The target was a Mop domain-containing protein, and the sequence used may represent just one domain of it.

Target sequence: MSQVPDASGVQIGAAAQALGVSVDTLRRWERDGRITFDRVGNRRSLPAAELARLLRERGTNTRSSARNRLTGVVVAVQRDGVMAQVDLACGPFRIVSLMSREAVDELDLKPGDTATASVKATTVVVERSG

The site lay mostly on beta strands and adjoining loops, where hydrophobic side chains mixed with glutamines and charged residues. The binder was an antibody Fv, numbered here sequentially along each chain rather than by an antibody scheme.

Starting design: VH: QVQLQESGPGLVKPSETLSLTCTVSGFSISGYYWHWVRQAPGKGLEWLGVIDPYGDTNYNTPFTSRLTISVDTSKNQFSLKLSSVTAADTAVYYCARQLVKSLDHWGQGTLVTVSS VL: EIVLTQSPDFQSVTPKEKVTITCRASQSVGNILHWYQQKPDQSPKLLIKHASTLHSGIPSRFSGSGSGTDFTLTINSLEAEDAATYYCQQNASLPSTFGQGTKLEIK

Co-folded model of the target and the binder:
């Protein structure tokens, strides 16, 4: 059920950011026939429906739900008493997790390791960007 | 063990820039959060800002246009610059280390007086 | 911005007695609420971290309790050296904030 007309497009830079790829990658995908940009004036515009399709395809390449999971690199690990803090760099985003020390010790997390932050949907706040 | 020491001029003229350095000894500055806090004479503690392990900063709202916090890892130091000072900026300035959200080590503080 | 309100502002107390200081946050801070002691002409010293965890080297007569918005620092048997100003601090949300302070004096 689509309530949004296909009148809005996403500029190639914003599309690349949403997909987690470079602009050059999207240009290669166009050359390879994987995607089609609309031309609005001199600029490439990716239809919103096409972006949504690509996001779904990347999510279904595994048998698991990828929603609210952010994979990144451990940047810092701090331990103090029974508590610990893990800082992750997930692309351009910084994620901070406060956990039990025992959980961090069981995961054996160190700076440089790959780890995934899972976020409960009920704690995600969405605000309009300026 | 871990020691923090503030240093810089004790007297700064109005409209000039207050510049302080916190020297960290007994511990590497890398991998921690570093705070500046100040206390005007006879007043309470006022949080100024923090710098994280990657050099990203967060400043208290009144200071966003005047405050710069930076780190020099080769000297194991972090610093504060507060521009366009007035008499209201006269205070004891403290540097502090954050460990899992608490400020577990503090410098001894340095008084900065803003006066003609 | 999260405002922390301490009570009382000032208290004159007798040694060996129990002292209770409260801190109330305008919004929930979970357990990311800390207590500091500051004696005259000294820097603050961390006493209680994460609402209730005693910092290393702090005497067991100090304890903390609470979560969310209402927090308490307790000194079970006051000693003369406990005369100081006490501050709560939240660091759950930026900007980090401090309470206005509670000054304890010995009768």
């Amino acid at each position: 059920m689509s309530q949004v007309p296909d009148a809005s497009g996403v500029q190639i830079g914003a599309a690349a950011q949403a997909l987690g790829v470079s602009v050059d990658t999207l240009r290669r995908w166009e050359r390879d026939g994987r995607i089609t940009f609309d031309r609005v004036g001199n600029r490439r515009s990716l239809p919103a429906a096409e972006l949504a399709r690509l996001l779904r395809e990347r999510g279904t390449n595994t048998r698991s739900s990828a929603r609210n999971r952010l994979t990144g690199v451990v940047v810092a690990v701090q331990r103090d008493g029974v508590m610990a803090q893990v800082d992750l760099a997930c692309g351009p985003f910084r994620i901070v997790s406060l956990m039990s020390r025992e959980a961090v010790d069981e995961l054996d997390l160190k700076p440089g390791d790959t780890a995934t932050a899972s976020v409960k949907a009920t704690t995600v706040v969405v605000e309009r960007s300026g | 063990q871990v020691q923090l020491q503030e240093s810089g001029p004790g007297l700064v003229k109005p409209s000039e820039t207050l510049s302080l350095t916190c020297t960290v000894s007994g511990f590497s500055i890398s991998g921690y959060y570093w705070h500046w806090v100040r206390q005007a004479p006879g007043k309470g503690l006022e949080w100024l800002g923090v710098i994280d392990p990657y050099g990203d900063t967060n400043y208290n709202t009144p200071f966003t246009s005047r405050l710069t916090i930076s780190v020099d890892t080769s000297k194991n130091q972090f610093s504060l610059k507060l521009s366009s000072v007035t008499a209201a900026d006269t205070a004891v300035y403290y540097c502090a280390r954050q460990l899992v959200k608490s400020l577990d080590h503090w410098g001894q503080g340095t008084l900065v007086t803003v006066s003609s | 911005e999260i405002v922390l309100t301490q009570s009382p502002d000032f208290q004159s107390v007798t040694p060996k007695e129990k002292v209770t200081i409260t801190c109330r946050a305008s919004q929930s801070v979970g357990n990311i609420l800390h207590w500091y002691q500051q004696k005259p002409d000294q820097s603050p010293k961390l006493l209680i971290k994460h609402a209730s965890t005693l910092h290393s080297g702090i005497p067991s007569r100090f304890s903390g309790s609470g979560s969310g918005t209402d927090f308490t620092l307790t000194i079970n048997s006051l000693e003369a050296e406990d005369a100081a100003t006490y501050y709560c601090q939240q660091n759950a949300s930026l900007p980090s904030t401090f309470g206005q302070g509670t000054k304890l004096e010995i009768k």

Every structure and outcome below was predicted computationally, and none was verified in the laboratory. Binder residues are labelled heavy or light.

At the start, heavy Val100 in CDR-H3 nestled among target Gln78, Arg79, Asp80, Met83, Ala84 and Gln85, with a backbone hydrogen bond to Gln78. Heavy Tyr33 hydrogen-bonded to target Gln85 and Asp87, while heavy Tyr54 lay against target Val75 and Arg94. Salt bridges joined heavy Asp52 and Asp56 to target Arg94, and light Lys49 to target Asp80.

## Candidate 1

Heavy V100Y came out far behind the starting design in the prediction. No reliable placement emerged, so the tyrosine's contacts were unknown. The valine had been closely surrounded by target residues, which suggested that there was too little room for an aromatic ring.

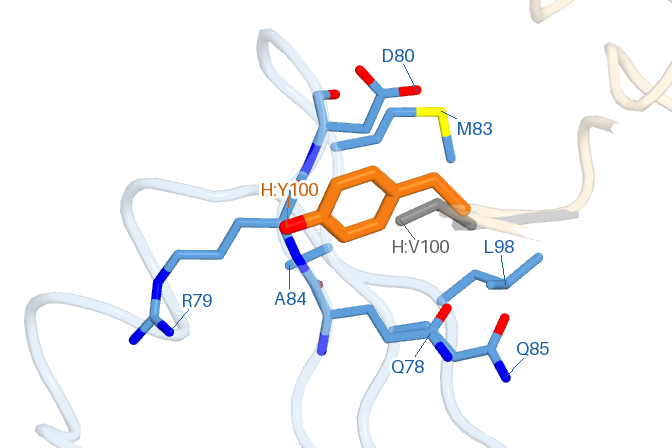
Heavy V100Y is overlaid on the earlier pose, with the old side chain in gray, the new one in orange and target residues, including Gln78, Met83 and Gln85, in blue. Only one of the repeated predictions is pictured each time, with dashes for its possible hydrogen bonds; some don't hold up in repeat predictions, and the text doesn't count them.

## Candidate 2

Heavy Y33E, D52S, D56K and V100A together were predicted to be strongly deleterious. The binding geometry became uncertain. These changes removed the tyrosine that bonded to target Gln85 and Asp87, both acidic partners of target Arg94, and part of the central valine's bulk. Any of those losses could have contributed.

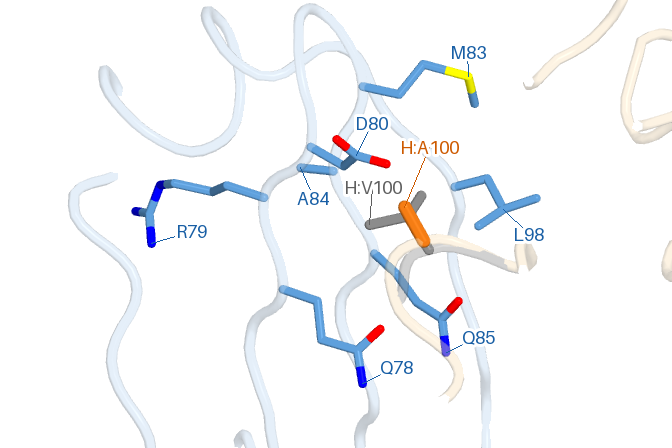
Heavy V100A is superimposed on the earlier pose among target Gln78, Met83, Ala84 and Gln85.

## Candidate 3

With heavy Y32F, D52G and L99W plus light K49S, predicted affinity decreased sharply. Again, the antibody could not be positioned with confidence. The side chains behind salt bridges to target Arg94 and Asp80 were removed, and a bulky tryptophan replaced the leucine resting on target Gln78 and Asp80. Lost charge pairing and crowding were both plausible causes.

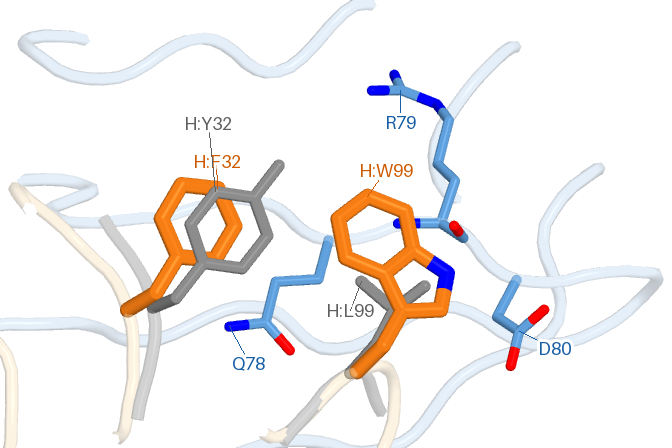
Heavy L99W and Y32F are laid onto the earlier pose beside target Gln78, Arg79 and Asp80.

## Candidate 4

Heavy D56Y with light L94D was predicted to be neutral, so the starting sequence remained the working design. In CDR-H2, the new tyrosine leaned against target Arg94 where the aspartate had formed a salt bridge, and packing may have compensated for the lost charge pair. Heavy Tyr33 lost its hydrogen bond to target Gln85. Light position 94 made no lasting target contact with either side chain.

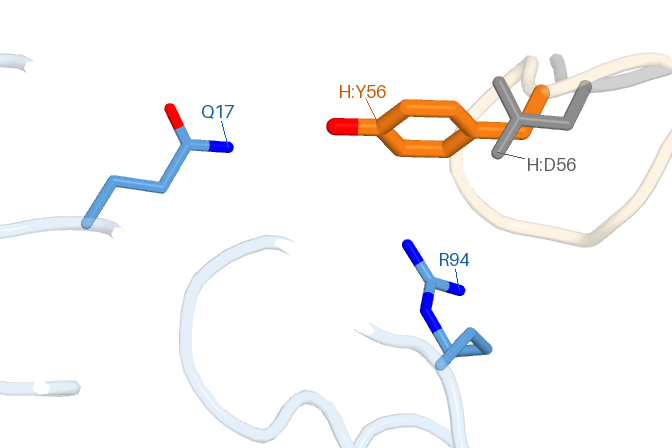
Heavy D56Y is shown with target Arg94 and Gln17.

## Candidate 5

Heavy D56R, N58S, Q98D and K101R left predicted affinity about the same and were not kept. Heavy Arg56 put a positive charge close to target Arg94, and heavy Tyr33 again lost its bond to target Gln85. Heavy Arg101, however, hydrogen-bonded to that glutamine while staying against target Leu98, possibly offsetting the cost. Heavy Asp98 only grazed target Gln78, and heavy position 58 stayed out of steady contact.

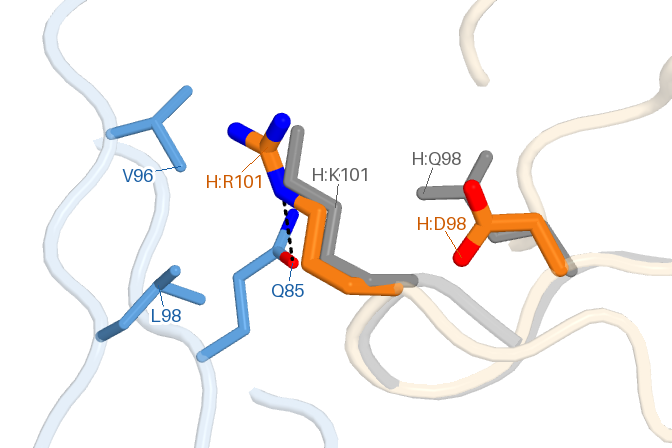
Heavy K101R and Q98D appear with target Gln85, Val96 and Leu98.

## Candidate 6

The modelled interface improved with heavy Q98H and light L33F, T53Y and L94D, and all four entered the working design. Heavy Gln98 had merely brushed target Gln78 and Gln85, whereas histidine made a backbone hydrogen bond to the former and a hydrogen bond to the latter. In CDR-L2, light Tyr53 reached the hydrophobic target Val82, which the shorter threonine had not. Light positions 33 and 94 had no persistent target contact.

Nearby, heavy Lys101 traded packing against target Leu98 for a backbone hydrogen bond to Gln85, and light His50 gained a hydrogen bond to target Asp80. Heavy Gly31 lost its backbone bond to target Gln78, and heavy Leu99 its contact with target Asp80. The new histidine and tyrosine were plausible contributors, but neither was tested alone.

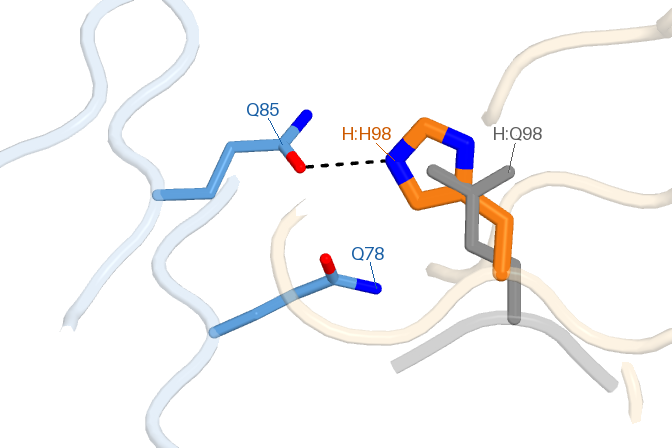
Heavy Q98H is shown beside target Gln78 and Gln85.

## Candidate 7

Heavy D52L and H98Q came out level with the working design in the prediction and were set aside. Leucine gave up the salt bridge to target Arg94 and scarcely reached it. The restored glutamine lost the histidine's bonds to target Gln78 and Gln85, although heavy Gly31 recovered its backbone bond to Gln78. Heavy Tyr54 also slipped off target Val75. Either both changes mattered little or their effects cancelled.

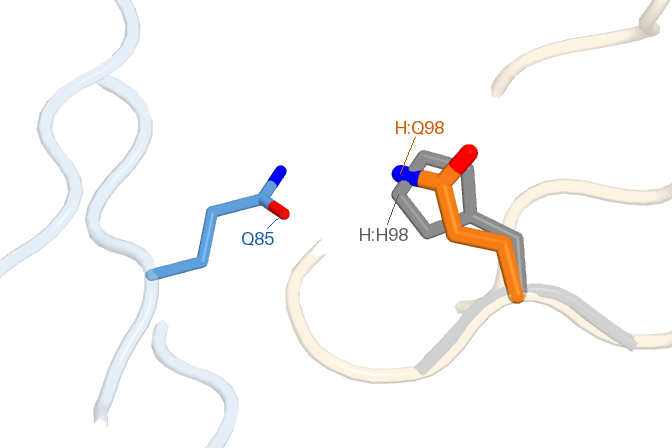
Heavy H98Q is shown near target Gln85, with the old binder laid onto the new pose.

## Candidate 8

Heavy D52A alone was expected to give a stronger binder, and it was carried forward. Alanine gave up the salt bridge to target Arg94 and made no steady contact of its own. The gains appeared at its neighbours: heavy Tyr33 settled against target Gln78, and heavy Tyr54 reached target Ala76 and hydrogen-bonded to Asp87.

A small, uncharged residue may have let these rings seat better. Serine and glycine had appeared here only alongside other substantial changes, so candidates 2 and 3 did not test that idea.

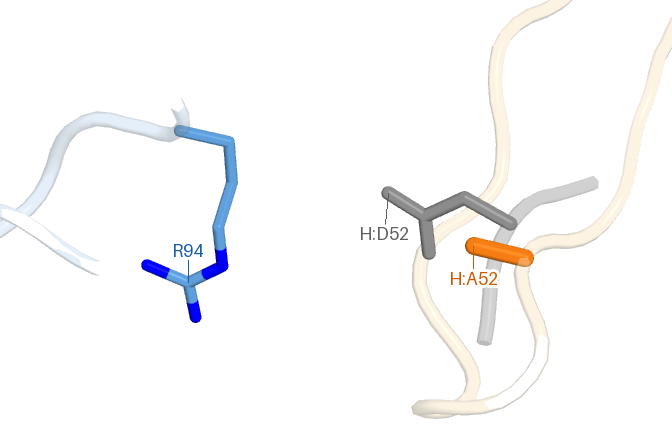
Heavy D52A is shown with target Arg94.

## Candidate 9

Predicted affinity decreased with heavy Y32L and Y54R. Heavy Tyr54 had covered target Val75, Ala76, Asp87 and Arg94 and bonded to Asp87, but arginine only skimmed Val75 and Arg94. A flexible cation probably suited this partly hydrophobic patch, beside another arginine, less well than a ring. Heavy Leu32 gained packing against target Gln78, while heavy Tyr33 lost it.

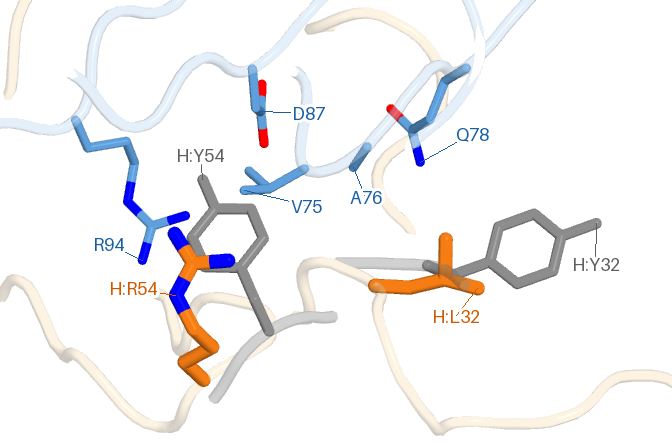
Heavy Y54R and Y32L appear with target Val75, Ala76, Gln78, Asp87 and Arg94.

## Candidate 10

On its own, heavy K101R was predicted to be neutral and was not adopted. Arginine preserved the lysine's backbone hydrogen bond and packing at target Gln85, and extended to target Val96. A backbone bond can survive a side-chain swap, and the added contact brought no evident advantage.

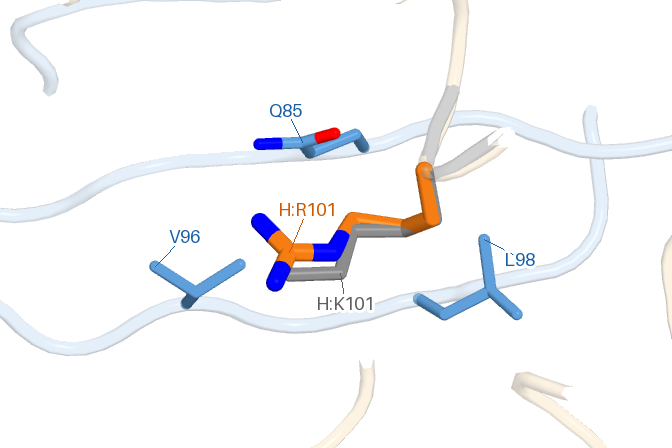
Heavy K101R is shown alongside target Gln85, Val96 and Leu98.

## Candidate 11

The candidate carrying heavy S30T, H98Q and K101M with light D94E was expected to be a weaker binder. Heavy Gln98 kept a hydrogen bond to target Gln85 but lacked the backbone bond to Gln78, and heavy Tyr33 also lost its packing there. Heavy Met101 retained its hold on target Gln85 and spread onto Val96 and Leu98. Neither heavy Thr30 nor light Glu94 steadily engaged the target. Loosening around target Gln78 may have outweighed the added hydrophobic contact, though the changes were not separated.

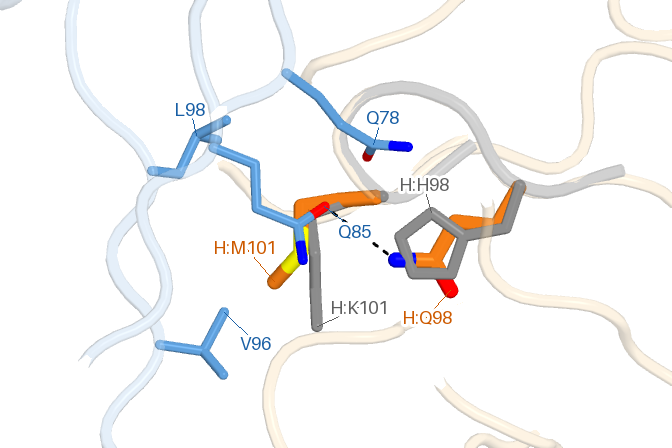
Heavy K101M and H98Q are drawn with target Gln78, Gln85, Val96 and Leu98.

## Candidate 12

With heavy Y54F and light K49H, the modelled interface deteriorated greatly. Phenylalanine, lacking the hydroxyl, lost the hydrogen bond to target Asp87 and retained packing only against Val75. In the light framework, the shorter and largely uncharged histidine lost the salt bridge to target Asp80, and light His50 lost its bond to the same residue. Packing around target Gln78 also shifted. Polar contacts to both target aspartates thus disappeared together, a likely reason for the size of the decline.

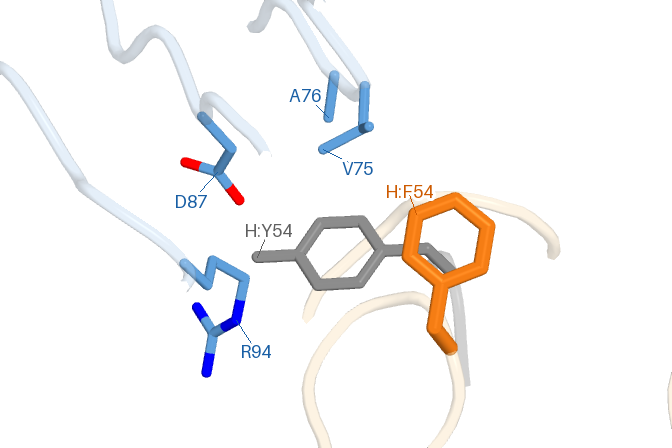
Heavy Y54F is shown with target Val75, Ala76, Asp87 and Arg94.

## Candidate 13

Heavy K101R paired with light I32G came out ahead in the prediction and became the working design. Light Ile32 in CDR-L1 had rested on target Leu98, which glycine hardly touched. Heavy Arg101 now lay across target Gln85, Val96 and Leu98, keeping its backbone bond.

Because the arginine alone had been neutral in candidate 10, the gain depended on the glycine, by itself or through the pairing. Removing the isoleucine may have cleared the arginine's path to target Leu98.

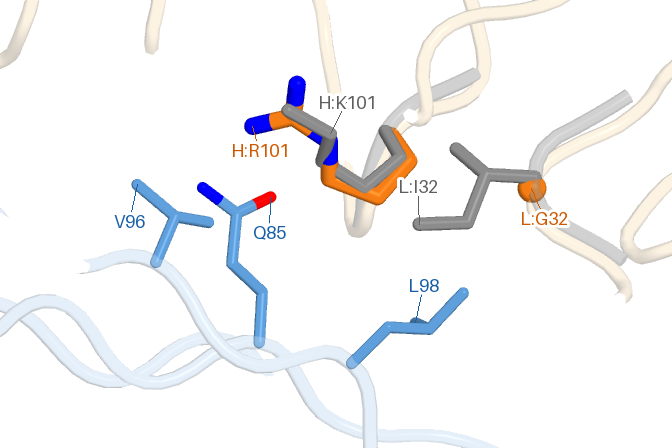
Heavy K101R and light I32G appear beside target Gln85, Val96 and Leu98.

## Candidate 14

Heavy V100Y, now made in the updated working design, was predicted to be severely deleterious. Valine had still fitted among target Gln78, Arg79, Asp80, Met83 and Ala84, and tyrosine again yielded no trustworthy binding arrangement. The intervening changes had apparently made no room for a ring.

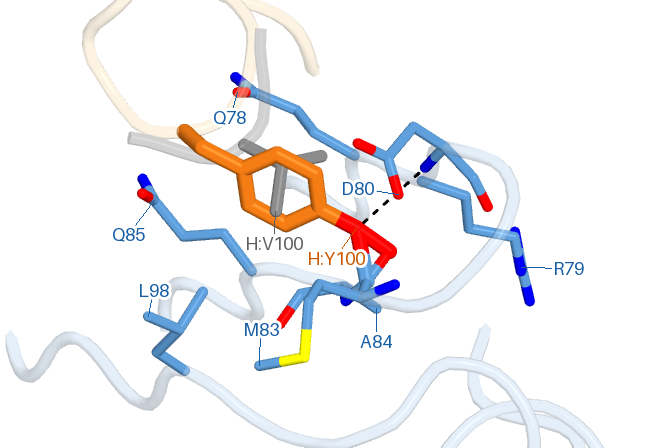
Heavy V100Y is overlaid on the preceding working design's pose among target Gln78, Asp80, Met83 and Ala84.

## Candidate 15

Heavy G31Y, Y32Q, Y33R and Y54W fell far behind in the prediction. Each new residue found a partner: heavy Tyr31 met target Val75, heavy Gln32 bonded to target Gln78, heavy Arg33 paired with target Asp87, and heavy Trp54 covered target Val75, Asp87 and Arg94. However, the original tyrosines' hydrogen bonds were gone, as were the salt bridges from heavy Asp56 to target Arg94 and from light Lys49 to target Asp80. Losses on both chains suggested a wider disturbance of the fit.

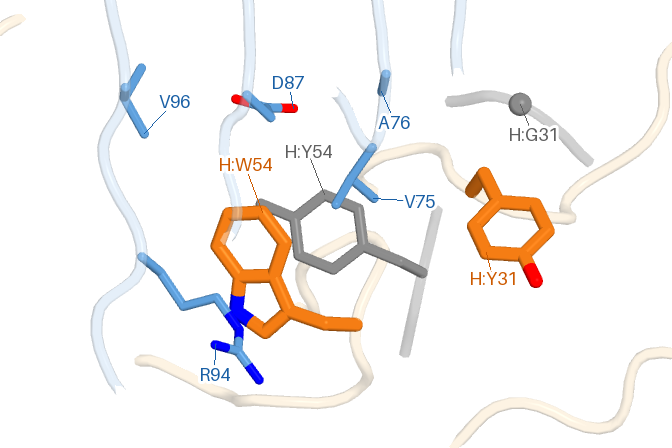
Heavy Y54W and G31Y are shown with target Val75, Ala76, Asp87, Arg94 and Val96.

## The final design and what the predictions favored

Candidate 13 was the best design overall. It carried heavy D52A, Q98H and K101R with light I32G, L33F, T53Y and L94D. It came out far ahead of the start in the prediction, with moderate confidence in its modelled interface.

Final design: VH: QVQLQESGPGLVKPSETLSLTCTVSGFSISGYYWHWVRQAPGKGLEWLGVIAPYGDTNYNTPFTSRLTISVDTSKNQFSLKLSSVTAADTAVYYCARHLVRSLDHWGQGTLVTVSS VL: EIVLTQSPDFQSVTPKEKVTITCRASQSVGNGFHWYQQKPDQSPKLLIKHASYLHSGIPSRFSGSGSGTDFTLTINSLEAEDAATYYCQQNASDPSTFGQGTKLEIK

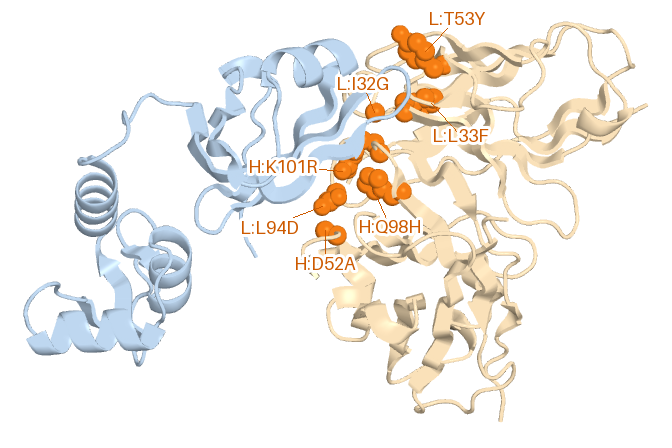
The final complex is shown with the target in pale blue, the binder in pale orange and side chains that differ from the start as orange spheres.

The predictions favored a compact valine at heavy 100, fitted against the target stretch from Gln78 to Ala84. Around it, heavy His98 bonded to target Gln78 and Gln85, heavy Leu99 supplied packing, and the long heavy Arg101 covered target Val96 and Leu98 when accompanied by light Gly32. They also favored tyrosines at heavy 33 and 54, offering both rings and hydrogen bonds to target Asp87, with a small alanine at heavy 52. Light Lys49 and His50 supplied polar partners for target Asp80, and light Tyr53 covered target Val82.

Salt bridges to target Arg94 appeared more negotiable, although heavy Asp56 retained one. The clearest thing to avoid was a bulky ring at heavy 100. Replacing heavy Tyr33, heavy Tyr54 or light Lys49 was also disfavored in the predictions, though that evidence came only from combined changes.